Tuning a nanobody against TsaE

The target is the tRNA threonylcarbamoyladenosine biosynthesis protein TsaE from Campylobacterales: MVKKFKVTKQVIPKAISEILAIINSSNGIILLEGDLASGKTTFVKEFVKYFGVEDDVTSPTFSIQHIYGTFIYHYDIYQKSVDEFIHLGLFDMLSEPGYHLIEWANQELAKLLKLYGFKFYHLKITAPEDSYRIYQVSDEWQH

The starting binder is a 113-residue nanobody: DVQLVESGGGLVQPGGSLRLSCAASESIFNSTALAWYRQGPGEQRELVAVILFGDVKFYADSVKGRFTISRDNAKNMVYLLMSNLRPEDTAVYYCNRPGEDPWGQGTQVTVSS

Predicted complex (target, then binder):
């Protein structure tokens, strides 16, 4: 399935509520795709805020993982290859219950997750204009 | 537009137990999450426990192993069983759905010898 949301910052919480309903599970892997400054980290910030977690969100570009509220896991694979993340224990990390938000995800990661039996969702964020974003959510990696 | 009403707070000694209840005004719309929050004196409101789809539960580190969240969808109830209570657990406790307004009045829990 594929579902699109036109979002401004004010309506991101409603989009998060809809995405959580689509996941319909206590365990969800969300692969975030988008160009630089598209709003990937903003999505993570709003996701954490949605649950009332007060932790400061920063991209884990130079670390493996940031954890918020004990159940929200945040990753950034921009600086490392997928293979490097696997060697650092990515699959063990993704096995923890909760929501796993992976910035700079790509089709290579999606294929490996499917091969190893991990269910994931692809969130593609595009910015047709500065005033809004399009969130496209699917249960497969969309080309 | 579910309204949630907290109850069951009180004064307890350290090491004691309490069970908080949260009554929902409508049938359960819970497809994602229900949560307990608390706000201590001079502090910001913080997430204490969340119960997700399939009754999977997560807790703040400060209460893990001592508190248990549960729900009864047939009765539109959410519970927080608190054991081995400590003075730092003193707070007004609130029940809500993540991302939702408004907040209820809360129920006061005071842990003092």
């Amino acid at each position: 399935m594929v579902k699109k949301f036109k979002v401004t910052k004010q309506v991101i919480p409603k989009a998060i509520s809809e995405i959580l309903a689509i996941i319909n599970s206590s365990n969800g892997i969300i692969l975030l795709e988008g160009d630089l400054a598209s709003g990937k980290t903003t999505f993570v910030k709003e996701f954490v805020k949605y649950f009332g977690v007060e932790d400061d969100v920063t991209s884990p570009t130079f670390s493996i993982q940031h954890i918020y509220g004990t159940f929200i896991y945040h990753y950034d694979i921009y600086q490392k290859s997928v293979d490097e993340f696997i060697h650092l224990g990515l699959f063990d990390m993704l096995s923890e219950p909760g929501y796993h938000l992976i910035e700079w995800a790509n089709q290579e990661l999606a294929k490996l997750l499917k091969l190893y039996g991990f269910k994931f969702y692809h969130l593609k964020i595009t910015a047709p204009e500065d005033s809004y974003r399009i969130y496209q959510v699917s249960d497969e990696w969309q080309h | 537009d579910v309204q949630l009403v907290e109850s069951g707070g009180g004064l307890v000694q350290p090491g004691g137990s309490l069970r908080l209840s949260c009554a929902a005004s409508e049938s359960i719309f819970n497809s994602t999450a229900l949560a307990w929050y608390r706000q201590g004196p001079g502090e910001q409101r913080e997430l204490v426990a969340v119960i997700l789809f399939g009754d999977v539960k997560f807790y703040a580190d400060s209460v893990k192993g001592r508190f248990t969240i549960s729900r009864d969808n047939a009765k539109n109830m959410v519970y927080l069983l608190m054991s081995n209570l400590r003075p730092e657990d003193t707070a007004v406790y609130y029940c809500n759905r993540p991302g939702e307004d408004p907040w209820g009045q809360g129920t006061q829990v005071t842990v003092s010898s």

The site on TsaE includes helical residues Leu20, Ala21, Tyr50 and Phe51, strand residues Phe71 and Tyr99, and loops around Ser26, Gly52, Thr70 and Gly98. Numbering is sequential along each chain, with no antibody scheme.

All structures and outcomes here come from computation, not experiment. Each mutant is built on and compared with the reference, the best design so far.

1. Q: In the binder's CDR2, Val56 rests against target Ser26. Does Val56Gln alter the binder's hold? A: Not really; predicted binding is about the same, and the reference keeps valine. Glutamine also meets Ser26, suggesting that this spot tolerates a longer, polar side chain.

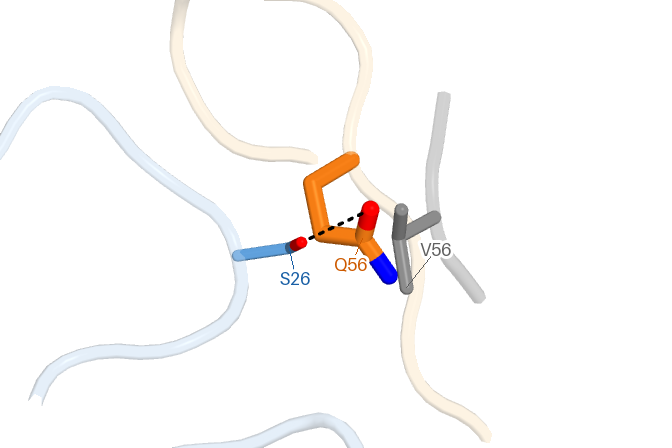
Val56Gln beside target Ser26, with the old side chain gray, the new one orange and the target blue. These views use one predicted model apiece and draw its polar contacts as dashes; the description keeps to bonds found in a majority of the models.

2. Q: Pro98 in CDR3 sits against target Phe51. Is Pro98Leu at least as good as the reference? A: No, it is predicted to fall far short. The mutant has no reliable placement on the target. Leucine is hydrophobic too, so proline's shape or backbone restraint may be what matters.

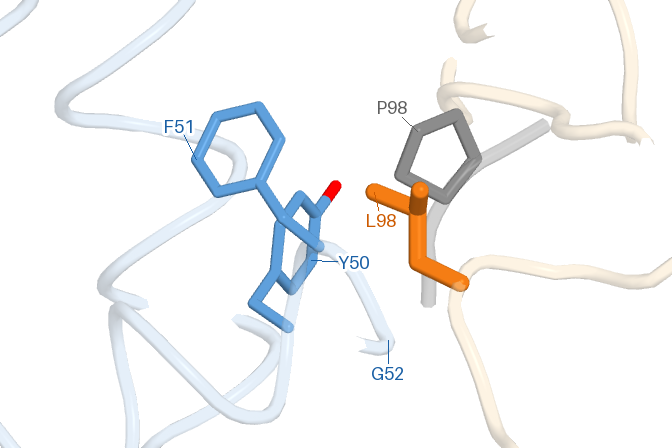
Pro98Leu with target Tyr50, Phe51 and Gly52.

3. Q: Val50 in CDR2 contacts target Phe71. Is Val50Lys bad news for binding? A: Yes, predicted binding suffers badly. No dependable complex emerges, possibly because a charge is costly to bury against an aromatic ring.

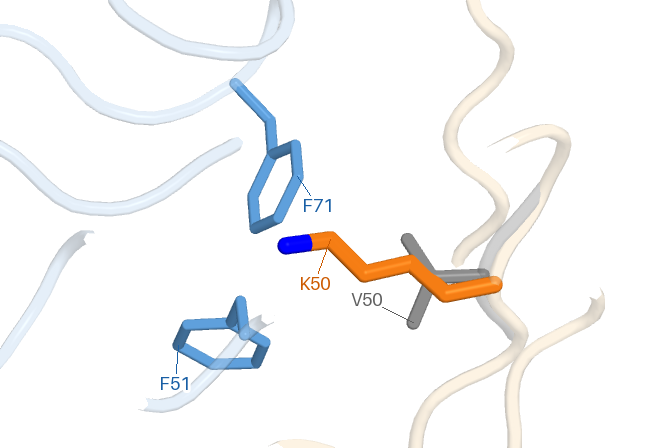
Val50Lys overlaid on the reference pose, with target Phe51 and Phe71.

4. Q: Binder Pro98 meets target Phe51, while its neighbour Gly99 grazes target Tyr50. Could Pro98Val with Gly99Ile boost binding? A: No, the pair is predicted to reduce it sharply. The binder's position becomes uncertain. Two branched side chains may distort CDR3, though this mutant cannot separate their effects.

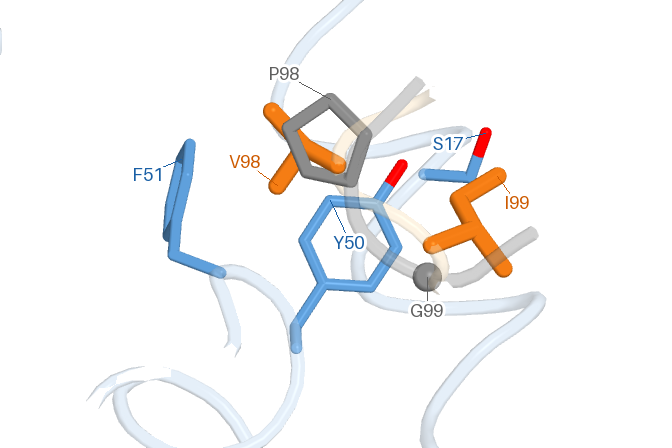
Pro98Val and Gly99Ile overlaid on the reference pose, with target Ser17, Tyr50 and Phe51.

5. Q: Pro98Ala leaves a methyl group where the binder's proline meets target Phe51. Does it sacrifice binding strength? A: Yes, much of the predicted strength goes. Even this small residue yields no convincing pose, so excess bulk alone is unlikely to explain the losses here.

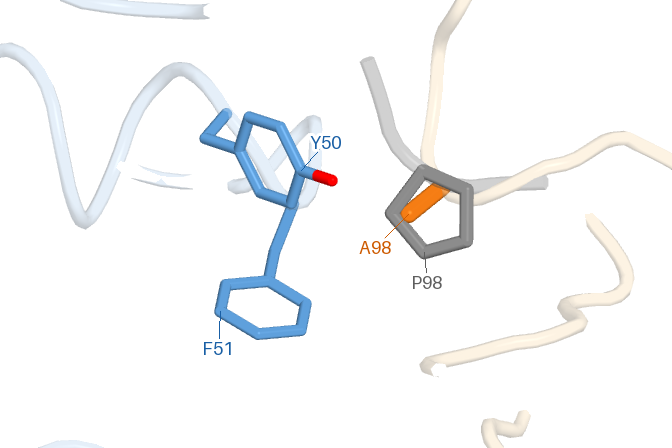
Pro98Ala overlaid on the reference pose, with target Tyr50 and Phe51.

6. Q: Phe53 in CDR2 only brushes target Asn24. Is Phe53His a poorer binder than the reference? A: Yes, it is predicted to be poorer. Its placement is unresolved. Histidine is more polar, but such a faint original contact does little to explain the loss.

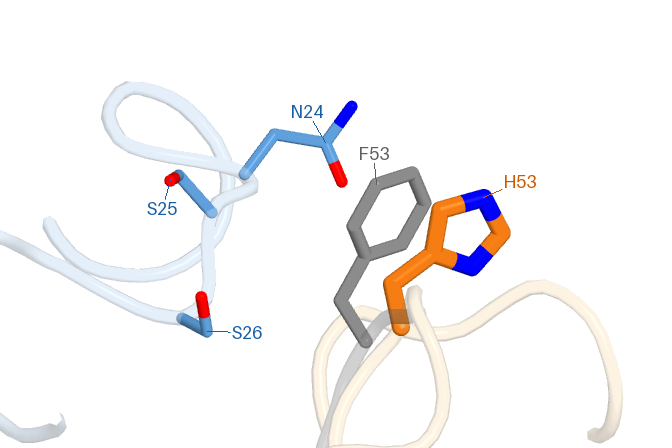
Phe53His with target Asn24, Ser25 and Ser26.

7. Q: Tyr59 in CDR2 has a backbone hydrogen bond with target Thr70, and binder Pro98 touches target Phe51. Does swapping in Tyr59Gln and Pro98Tyr alter the hold? A: Yes, the modelled hold is far weaker. There is no trustworthy pose, and either change could be responsible.

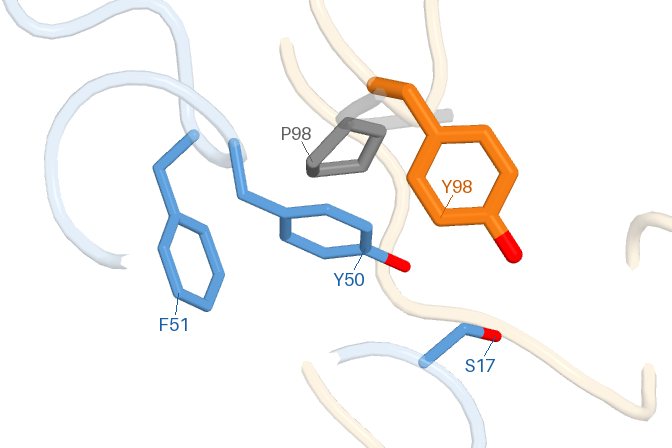
The double mutant's Pro98Tyr overlaid on the reference pose, with target Ser17, Tyr50 and Phe51.

8. Q: Binder Gly99 lies just within reach of target Tyr50. With the reference as the bar, does Gly99Asn clear it? A: No, its predicted binding falls short. No clear binding arrangement appears. The loop may need glycine's small size or backbone freedom.

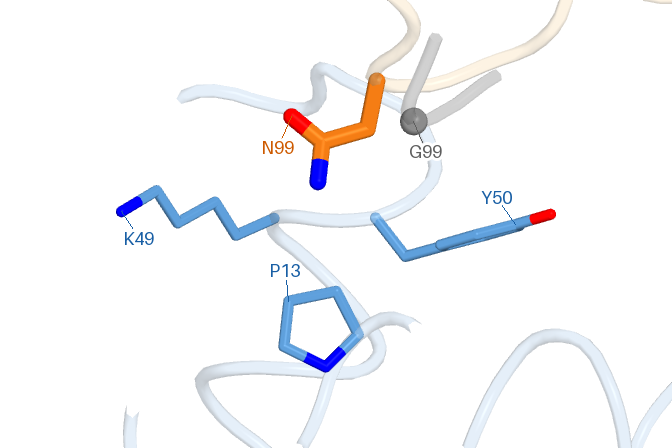
Gly99Asn with target Pro13, Lys49 and Tyr50.

9. Q: Is Pro98Tyr alone, replacing the proline against target Phe51, bad news? A: Yes, computed binding drops steeply. The pose is again uncertain, so this change is damaging without Tyr59Gln. An aromatic ring apparently cannot stand in for proline's geometry.

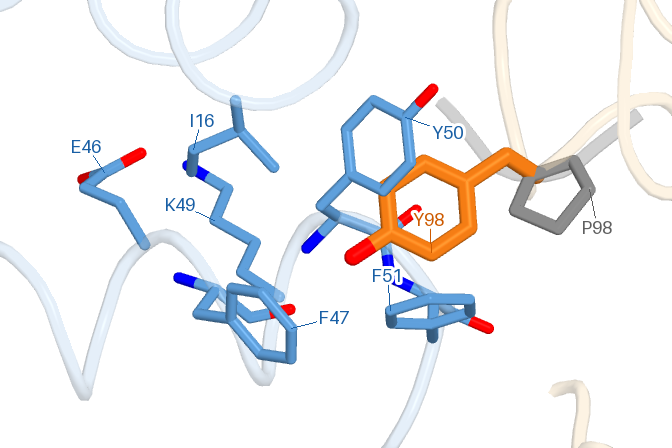
Pro98Tyr overlaid on the reference pose, with target residues including Phe47, Tyr50 and Phe51.

10. Q: Could Tyr59Lys, at the binder's backbone hydrogen bond with target Thr70, boost binding? A: No, it is expected to reduce it. The mutant cannot be placed reliably. The bond alone does not explain this; perhaps tyrosine helps support CDR2.

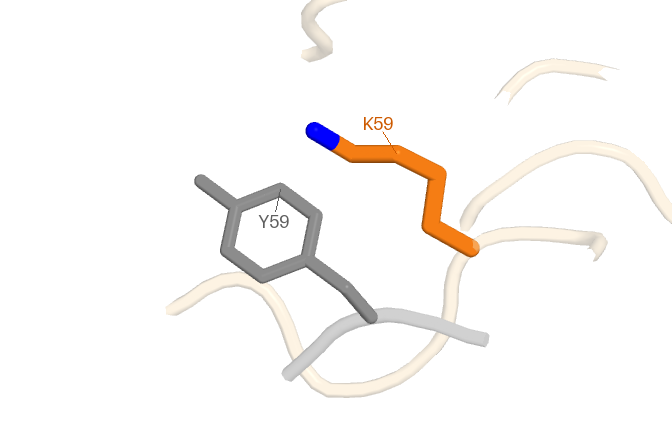
Tyr59Lys, with no target residue close enough to draw.

11. Q: Phe58 in CDR2 lies against target Phe71 and Gly98, and binder Pro98 against target Phe51. Does Phe58Asn with Pro98Arg sacrifice strength? A: Yes, the predicted loss is large. No credible pose remains. Both changes put polar groups at hydrophobic contacts, and their shares of the loss are unknown.

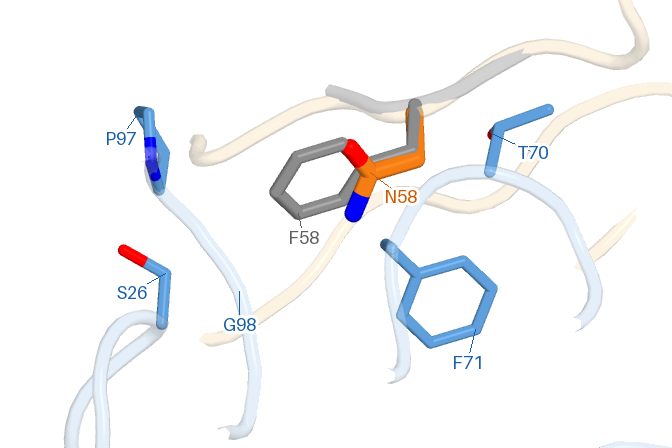
The double mutant's Phe58Asn overlaid on the reference pose, with target residues including Phe71, Pro97 and Gly98.

12. Q: Thr32 in CDR1 skims target Leu20, and binder Val50 contacts target Phe71. Does Thr32Ile with Val50Ile make a poorer binder? A: No, it is predicted to bind better and becomes the reference. Ile32 nestles against target Leu20 and Ala21, while Ile50 reaches target Phe51 as well as Phe71. Binder Phe53 and Pro98 gain backbone hydrogen bonds with target Ser26 and Tyr50 respectively, though binder Phe58 loses target Gly98. Fuller hydrophobic packing plausibly explains the pair's benefit.

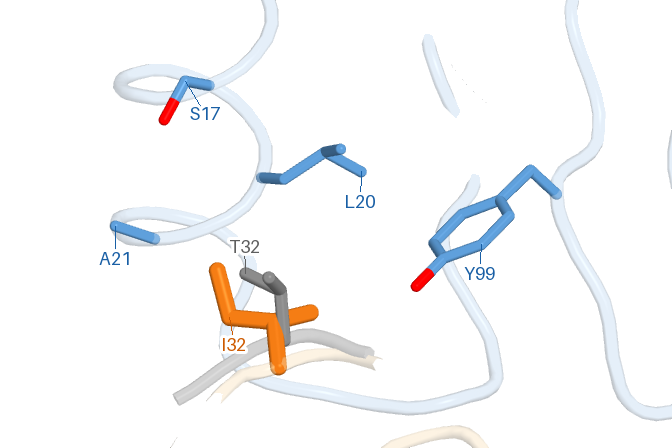
Thr32Ile with target Ser17, Leu20, Ala21 and Tyr99.

13. Q: Val56Gly removes the binder side chain resting on target Ser26. Does the binder hold on any differently? A: Yes, its predicted hold improves, and this becomes the reference. Gly56 scarcely reaches Ser26, and binder Phe53 loses its hydrogen bond there. However, binder Phe58 regains target Gly98, and binder Asp61 meets target Thr70. Since glutamine was neutral in the starting design, glycine may offer room or flexibility that neither larger residue does.

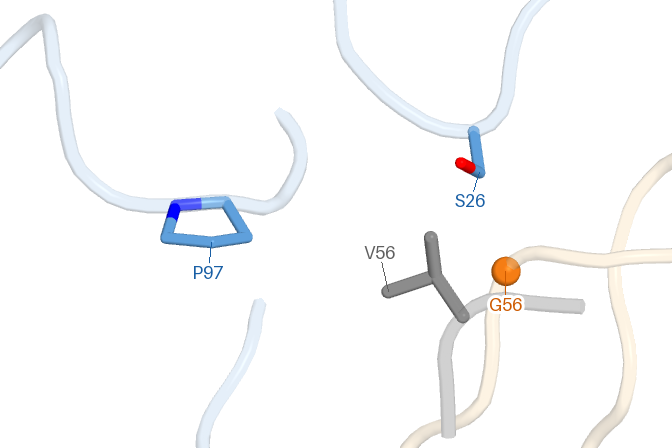
Val56Gly with target Ser26 and Pro97.

14. Q: Binder Phe58 now spans target Phe71, Pro97 and Gly98. Does Phe58Val at least match the reference? A: No, it falls far short in the prediction. No reliable pose is found. Valine is hydrophobic but probably too short to cover the surface that the ring does.

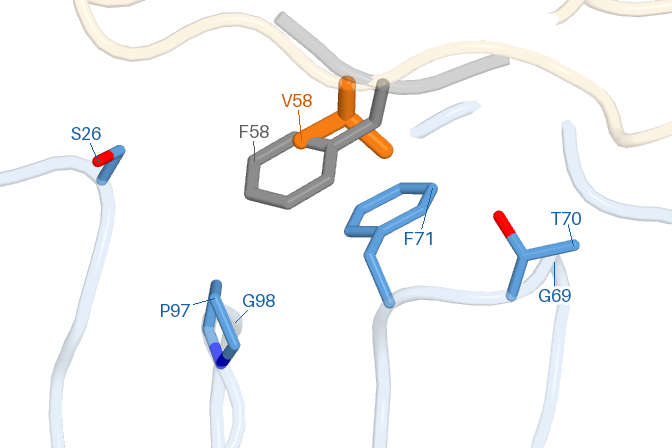
Phe58Val with target residues including Phe71, Pro97 and Gly98.

15. Q: Phe29 in CDR1 makes no consistent contact with the target. Is Phe29Val bad news? A: No, predicted binding rises, and this becomes the reference. Val29 makes no lasting contact either. Elsewhere, binder Tyr37, Leu52 and Phe53 gain contacts with target Gly52, Phe71 and Leu20 respectively, while binder Asp61 loses target Thr70. The effect seems indirect, perhaps through the way CDR1 settles.

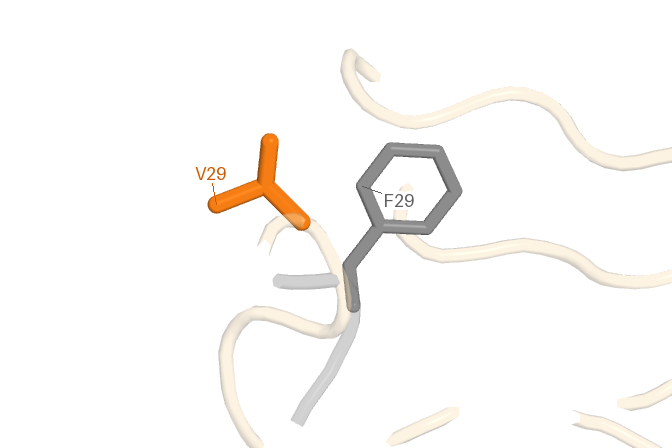
Phe29Val, with no target residue close enough to draw.

16. Q: Binder Ile32 leans on target Leu20 and Ala21. Could reverting it with Ile32Thr boost binding? A: No, predicted binding falls sharply, so isoleucine stays. Threonine keeps no stable contact with the target. Binder Tyr37 loses target Gly52, although binder Phe53 gains a hydrogen bond between its backbone and that of target Ser26. This isolates Ile32 as important in this design, probably for its hydrophobic fit against the helix.

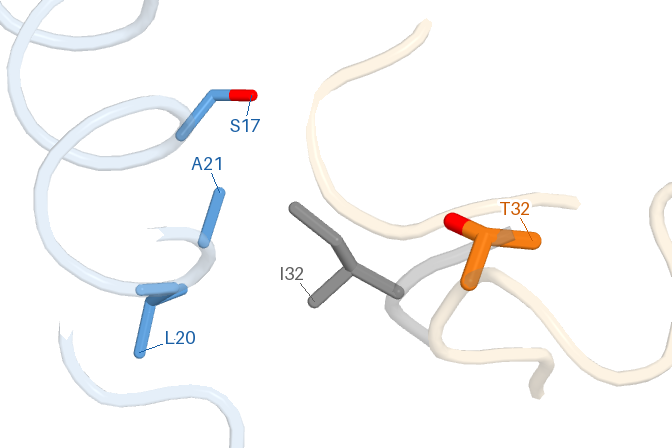
Ile32Thr with target Ser17, Leu20 and Ala21.

The best design carries Phe29Val, Thr32Ile, Val50Ile and Val56Gly, and is predicted to bind far better than the start, with a confidently modelled interface: DVQLVESGGGLVQPGGSLRLSCAASESIVNSIALAWYRQGPGEQRELVAIILFGDGKFYADSVKGRFTISRDNAKNMVYLLMSNLRPEDTAVYYCNRPGEDPWGQGTQVTVSS

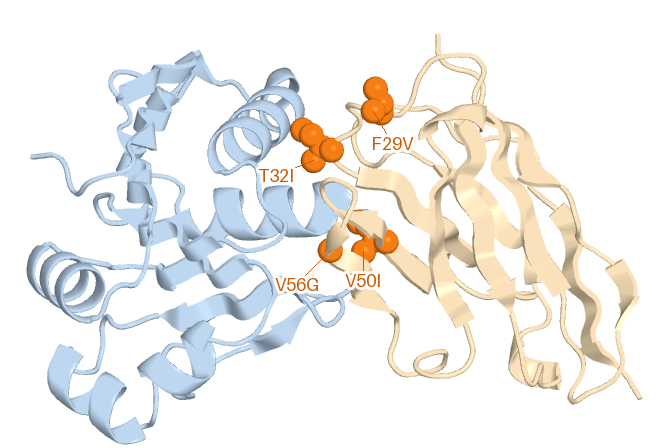
The final complex, with the target pale blue, the binder pale orange and side chains that differ from the start as orange spheres.

The predictions favor a binder that covers TsaE's aromatic patch of Phe51, Phe71 and Tyr99 with hydrophobic side chains. Binder Leu47, Ile50, Leu52 and Phe58 do that work, and position 58 appears to need a large side chain such as phenylalanine. Ile50 fits well, though its own contribution is never isolated. Binder Ile32 and Phe53 extend the cover to target Leu20, while binder Tyr37 hydrogen bonds to the backbone of target Phe51.

Loop shape seems to matter too. The predictions favor keeping binder Pro98 and Gly99, which both end up with backbone hydrogen bonds to target Tyr50, and binder Tyr59 beside target Thr70. They prefer glycine at binder position 56 and valine over phenylalanine at 29. They argue against lysine at 50 or 59, histidine at 53, threonine at 32, valine at 58, asparagine at 99, and every tested replacement for Pro98.